# Mutations in a minibinder against an Actinomycetes polyketide cyclase

The starting design is a helical, 93-residue minibinder directed at an Actinomycetes polyketide cyclase.

Target sequence: MADPRDPAGDGPGLRLPAYLEPVPAGTPDLPIEVTFAALEPASGRFRSNVVVTEQPTGGLGFRDWQAGTDELLPRTLPDYLLVDLERLELDGHPAGRRLAHHAGPAGEALTMEQWFVLVDGVGHTLTATVETWRYDELADSLAGVAASWRPAGEGA

Starting binder: RRISRRTRRRLRRLASAIVFLVDVYRRRRRSPPDAEQIIRYLREILPRLDPDEQEVLARLLVRRLGPDEIDLLLEFLRESDNREFRRRFQSLI

Co-folded model of the target and the binder:
Amino acid sequence: MADPRDPAGDGPGLRLPAYLEPVPAGTPDLPIEVTFAALEPASGRFRSNVVVTEQPTGGLGFRDWQAGTDELLPRTLPDYLLVDLERLELDGHPAGRRLAHHAGPAGEALTMEQWFVLVDGVGHTLTATVETWRYDELADSLAGVAASWRPAGEGA
Amino acid sequence: RRISRRTRRRLRRLASAIVFLVDVYRRRRRSPPDAEQIIRYLREILPRLDPDEQEVLARLLVRRLGPDEIDLLLEFLRESDNREFRRRFQSLI
Repeated sequence: MADPRDPAGDGPGLRLPAYLEPVPAGTPDLPIEVTFAALEPASGRFRSNVVVTEQPTGGLGFRDWQAGTDELLPRTLPDYLLVDLERLELDGHPAGRRLAHHAGPAGEALTMEQWFVLVDGVGHTLTATVETWRYDELADSLAGVAASWRPAGEGA
Repeated sequence: RRISRRTRRRLRRLASAIVFLVDVYRRRRRSPPDAEQIIRYLREILPRLDPDEQEVLARLLVRRLGPDEIDLLLEFLRESDNREFRRRFQSLI
């Protein structure tokens, strides 16, 4: 049952690059929809991070779910700029990827990459956030995280 | 040599990052990213590109930037010691 890709052993299947350290399961400061998180060690600058969330779509199919998210993000993320939106498939389930830039809370230039999949009425989203000037150097390692990702199972 | 689809996607993403950094700098004035961070970024990343990659990137940037952003990028390219890329970019304006 434990996924060998997660050192903590309690989250969805992910293989993390060495620069990300998982947040222990059950950490009380995480929003309830967050099922997994990992961050760079603190260094005085923005900490690159990966977060997995799960939320029921309330009966929306994939296209309506994806469209709703792409309507919401520019309203909630400052200076949001969508770069890529790509349709995918993950283990026979409808999926997608988005890449966007936005400003962070301290005015940082951030780049967000999301992989999202709809499984049995539940939207699973893997979100990576890095500083924009680091994205080119980190992009392949983030794609590797996404390639290793096994969203929480169909029985959930 | 011809640019692969994968490399072309990388260059398109790099162009989008540069456009975003310049635009946010222009609008925010006193917050990150500051000019020194952008100059350091350009100094590090642009010399890694070969001439064909530089040509593709320059064309993508020309299509996406407005006049004020073009002036800022030209100054950043001068300050980052990217003379060859600056000349190429300027020739496309």

Helix 1 of the binder lies across the target's strands, with F20 against target L81, H101, H102 and A109, and L21 against target T132 and W133. Its arginines pair with target D79, D84, D136 and D140. Helix 2 meets target W133 through P33, Q37 and Y41.

All structures and binding effects described here are computed, not measured. Each variant is compared with its parent, the best design up to that point. Residues belong to the binder unless labelled as the target's.

## P33A and Y41N

Think of P33A with Y41N as a large downgrade to predicted binding. In helix 2, A33 loses the proline's packing against target A109 and W133. N41 still touches that tryptophan, but a small polar amide probably covers it less well than an aromatic ring. The two effects cannot be separated here.

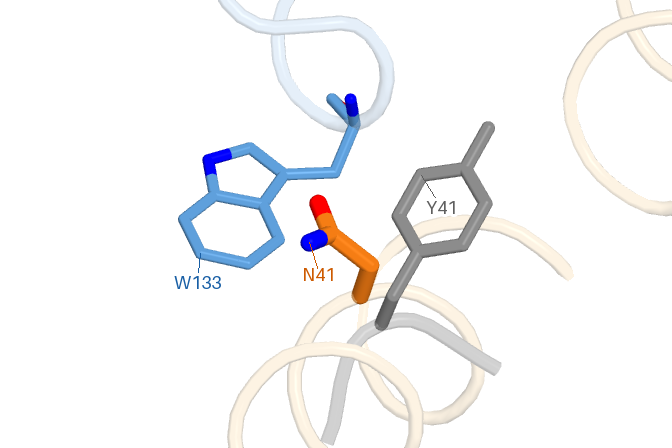
Y41N beside target W133, with the old side chain in gray, the new one in orange and the target in blue. In every panel, a dashed line is a polar contact in that particular model; only those that persist from model to model count as bonds in the text.

## R12Q and R28E

The R12Q/R28E variant's modelled binding falls short of the parent's. Q12 keeps neither the salt bridge to target D84 nor the hydrogen bond to the target V83 backbone, and E28 leaves target G107. Removing two positive charges from helix 1 and adding a negative one plausibly suits this acidic surface poorly.

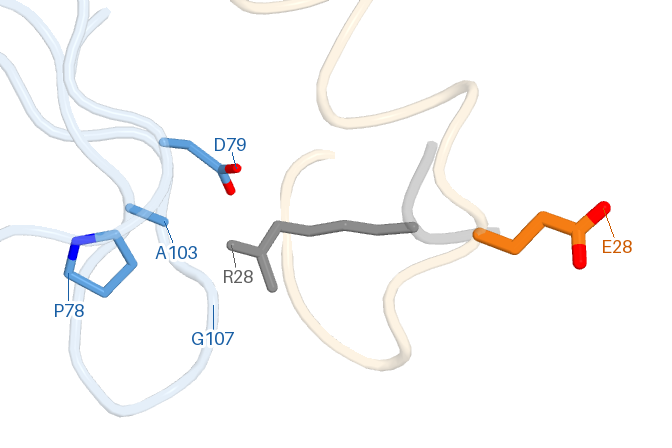
R28E with target P78, D79, A103 and G107.

## L21P and R28H

In this binder, L21P with R28H sharply reduces predicted binding. P21 keeps target W133 but loses target T132, and proline, lacking a backbone NH, may disturb helix 1. H28 trades target G107 for a hydrogen bond to target D79, while R12 loses both its polar contacts.

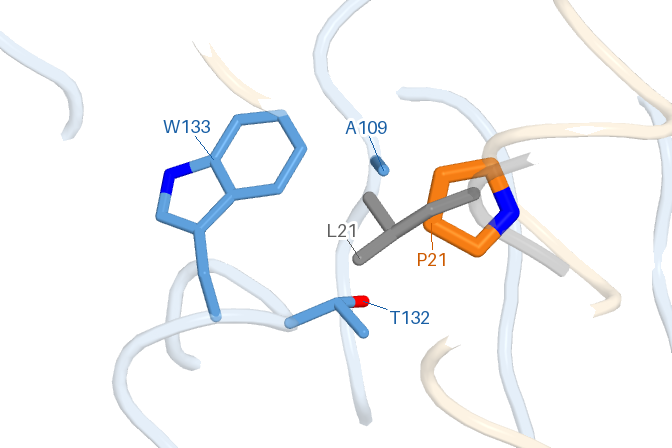
L21P with target A109, T132 and W133.

## V24M and E44R

Together, V24M and E44R push computed binding upward. Neither original residue holds a steady contact. The longer M24 reaches target A103 and A109, while R44 in helix 2 pairs with target D136 and E137 and hydrogen-bonds to the target W133 backbone. R48 replaces R10 as a partner of target D136. Added nonpolar contact and better charge matching may both contribute, and this variant becomes the parent.

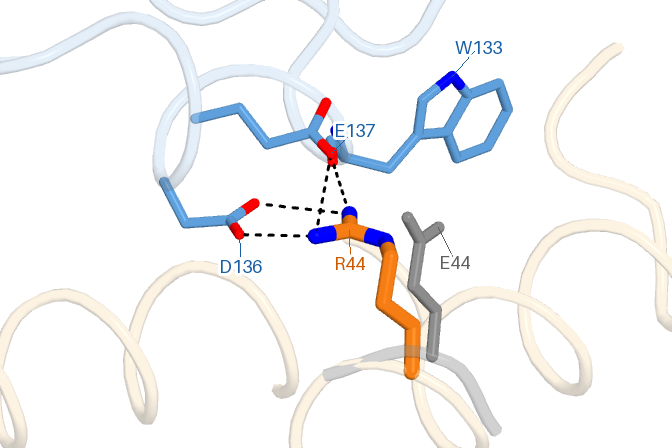
E44R with target W133, D136 and E137.

## R13V and S16K

With R13V and S16K, the modelled complex is about as strong as before. V13 gives up a salt bridge to target D84 but escapes the like charge of target R97 and packs against target V83, L99 and Y135. K16 adds a hydrogen bond to the target L82 backbone. Gains and losses may cancel, and the parent is retained.

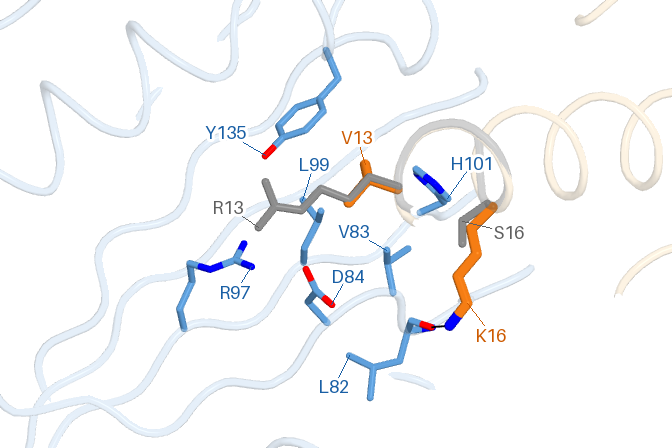
R13V and S16K with nearby target residues including L82, V83, D84, L99 and Y135.

## R9F and R64E

R9F in helix 1 and R64E in helix 3 have a neutral influence on predicted binding. In the parent, R9 pairs with target E86 but also lies near target R97, so its charge may be a mixed benefit. F9 instead rests against target D84, which loses its salt bridge to R13. Position 64 gives up only a glancing contact with target L81. Neither mutation is kept.

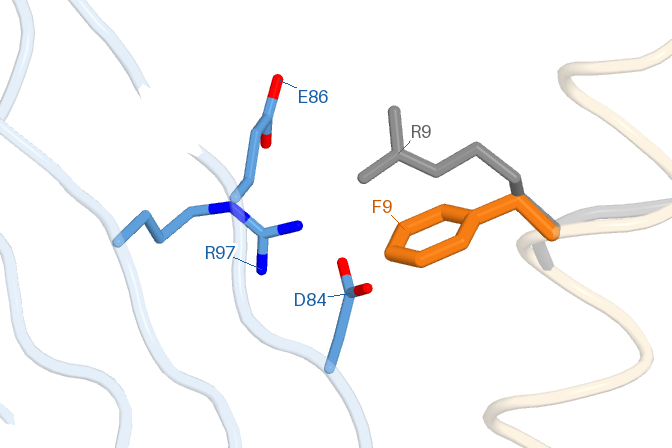
R9F with target D84, E86 and R97.

## R30G and Y41M

R30G with Y41M amounts to an upgrade in predicted binding. Loop position 30 has no steady target contact in either form. M41 packs against target W133 as the tyrosine did, and R40 joins it, although F20 loses target L81 and R48 its salt bridge. Flexible methionine may fit the indole ring better, or glycine may ease the turn between helices. Both are carried forward.

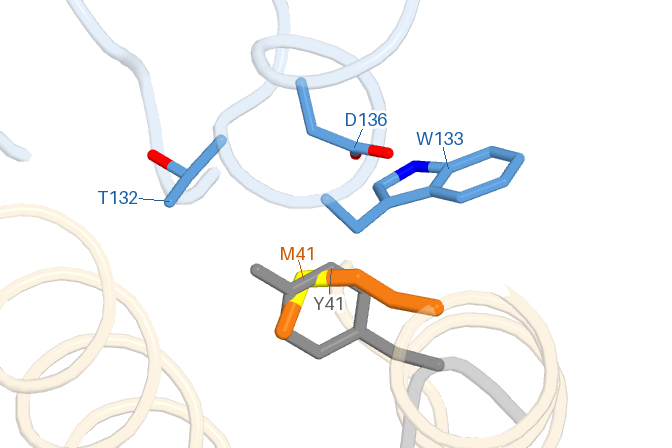
Y41M with target T132, W133 and D136.

## L14V and P33E

The L14V/P33E variant outperforms the parent in modelled binding. V14 gains a contact with target D136, whereas E33 loses target A109. R6 and R10 regain salt bridges to target D140 and D136, and R13 moves away from target R97 and packs against target Y135, though R44 loses target D136. Helix 1 may be seated more favorably, and the proline is evidently dispensable here. This variant is the new parent.

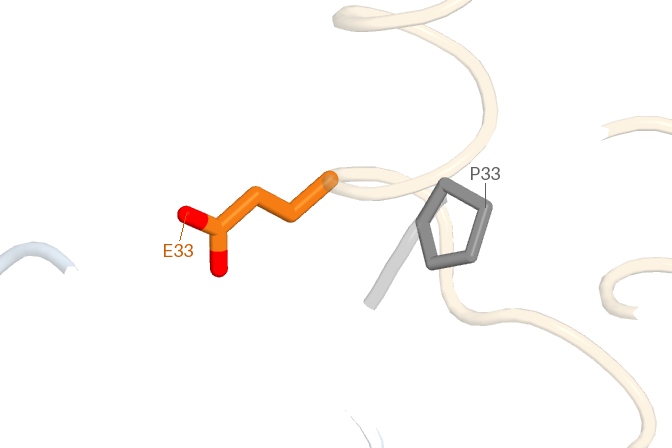
P33E, with the old binder overlaid on the new pose and no target residue near enough to draw.

## Q37A and L65M

Q37A with L65M does not appreciably alter predicted binding. Alanine still touches target W133, suggesting that the glutamine amide adds little, and loop position 65 stays out of contact. The parent stands.

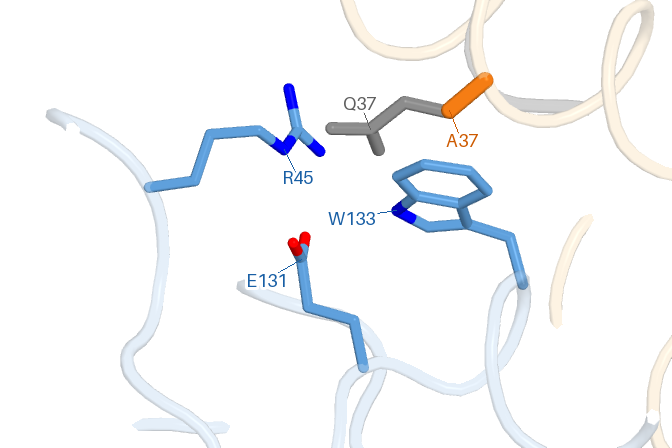
Q37A with target R45, E131 and W133.

## M24L and R40E

M24L and R40E move computed binding neither up nor down, and are not adopted. Leucine preserves the packing on target A103 and A109 and also touches target D79. E40 lies against target W133 as arginine did, so this contact probably depends more on the side chain's carbon atoms than on its charge.

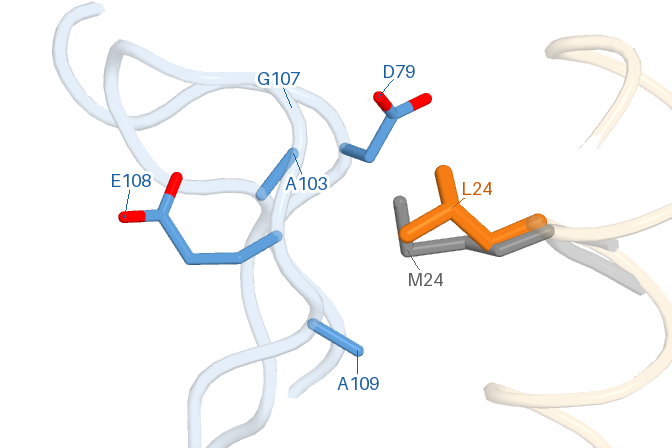
M24L with target D79, A103, G107, E108 and A109.

## S16A and M41Q

Owing to S16A and M41Q, the modelled complex weakens. Alanine keeps target V83 but lacks the hydroxyl with which S16 bonds to target H101 in the parent. Q41 still meets target W133, though with a more polar group. R13 also leaves target Y135 and approaches target R97. Either mutation could be responsible.

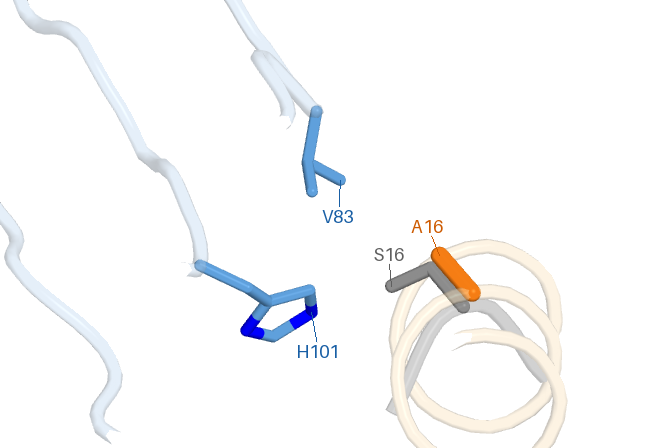
S16A with target V83 and H101.

## R10F and L21F

R10F and L21F, both in helix 1, strongly disfavor predicted binding. F10 forfeits the salt bridge to target D136, and F21 exchanges target T132 and W133 for target A109. The R6 salt bridge and S16 hydrogen bond also disappear, suggesting that the bulkier ring at 21 may unsettle the helix.

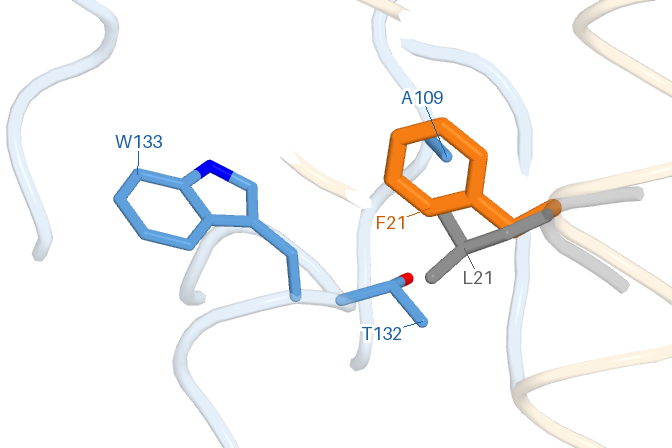
L21F with target A109, T132 and W133.

## R9K and M24R

R9K with M24R is a neutral change for predicted binding. K9 loses target E86 and remains near target R97. R24 keeps target A109, hydrogen-bonds to the target G107 backbone and takes over the salt bridge to target D79 from R28. Position 24 thus appears to accept a long charged side chain, but the parent is retained.

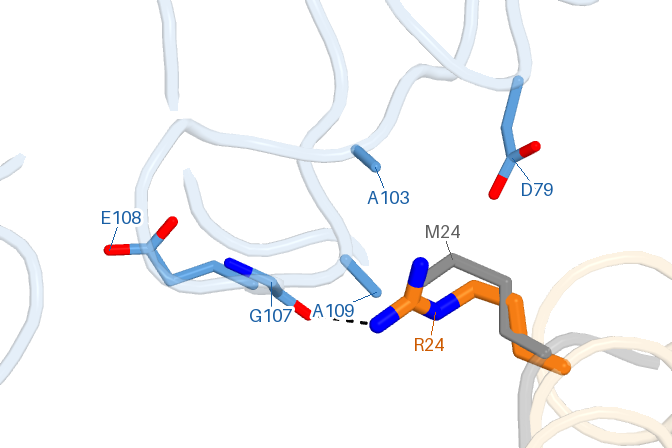
M24R with target D79, A103, G107, E108 and A109.

## R9A and A17L

The R9A/A17L variant's computed binding parallels the parent's. A9 has no steady contact, while L17 packs against target H101, T132 and Y135, where alanine only grazed the first two. Lost salt bridges from R6 and R10 may offset this added packing. Neither mutation is carried forward.

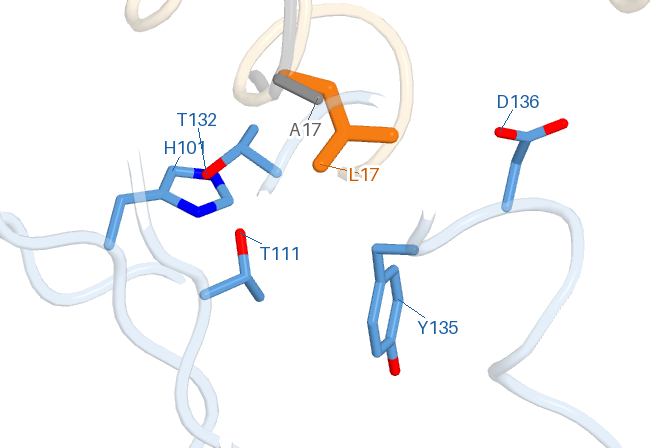
A17L with target H101, T111, T132, Y135 and D136.

## M41G and I45V

In helix 2, M41G with I45V reduces predicted binding. Without a side chain, G41 hardly reaches target W133, and glycine also tends to destabilize helices. V45 still touches target D136. Poorer coverage of the tryptophan is a likely cause, though valine may contribute.

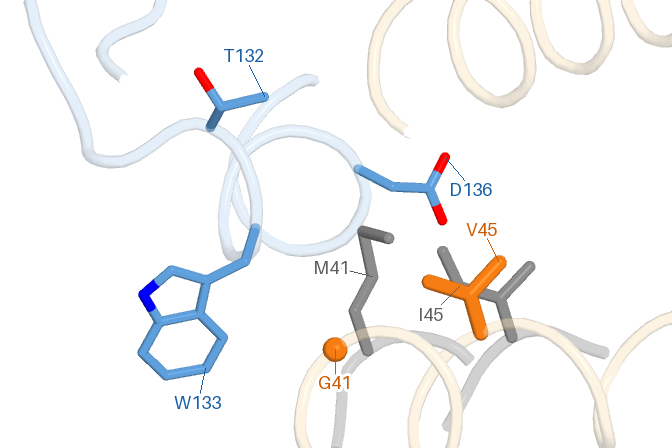
M41G and I45V with target T132, W133 and D136.

## L21F and I45V

L21F with I45V pushes modelled binding far downward. This time F21 touches target A109, T132 and W133, but M24 loses target A103, S16 loses target H101, and V45 only brushes target D136. New hydrogen bonds from R28 and Q37 do not compensate. Both phenylalanine variants fare very poorly, which suggests crowding at position 21, although neither isolates the mutation.

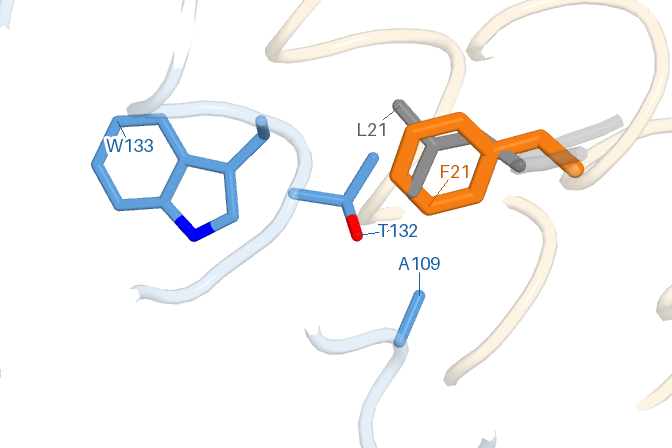
L21F with target A109, T132 and W133.

## M24P and R27L

With M24P and R27L, the predicted complex weakens greatly and the binder shifts position. P24 loses target A103 and A109, and leucine cannot replace the R27 salt bridge to target D79. Proline may also distort helix 1, consistent with R6 and R13 losing contacts at its other end.

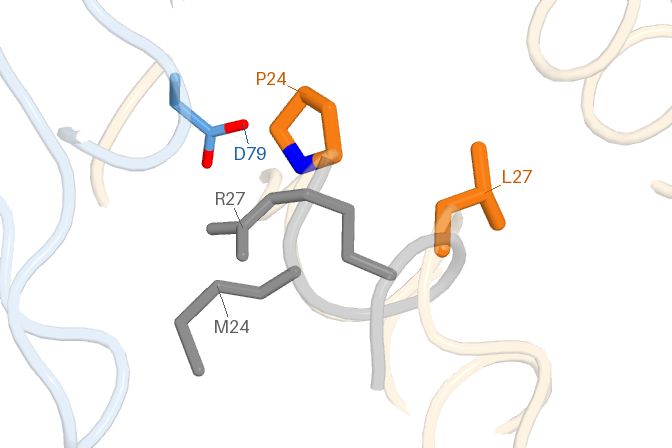
M24P and R27L near target D79, with the old binder overlaid on the new pose.

## The final design and the target's preferences

The best design overall carries L14V, V24M, R30G, P33E, Y41M and E44R. Its predicted binding is far better than that of the start, and its interface is modelled with confidence.

Final binder: RRISRRTRRRLRRVASAIVFLVDMYRRRRGSPEDAEQIIRMLRRILPRLDPDEQEVLARLLVRRLGPDEIDLLLEFLRESDNREFRRRFQSLI

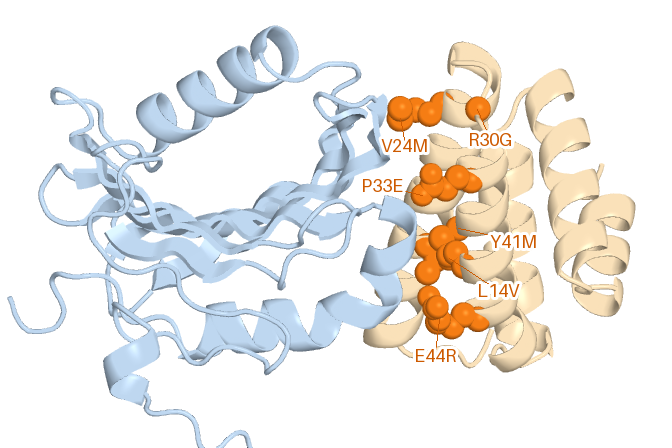
The whole final complex, with the target in pale blue, the binder in pale orange and side chains that differ from the start as orange spheres.

The predictions favor a nonpolar core bordered by positive charge. F20, never varied, covers target L81, H101, H102 and A109. Beside it, leucine is preferred at 21 against target T132 and W133, and position 24 suits a side chain longer than valine that reaches target A109, whether methionine, leucine or arginine. Methionine is favored at 41 against target W133, and isoleucine is the safer choice at 45. V14 touches target D136, and S16 supplies a hydrogen bond to target H101, though a lysine variant is tolerated.

Around this core, the modelled interface uses arginines at 6, 10, 27, 28 and 44 to meet target D140, D136, D79 and E137. Positions 9, 13, 17, 37 and 40 appear more permissive. Because the mutations come in pairs, individual preferences remain inferences, but the predictions argue against proline within helix 1, phenylalanine at 21, glycine or a polar amide at 41, and stripping away the arginines that face the target's acidic rim.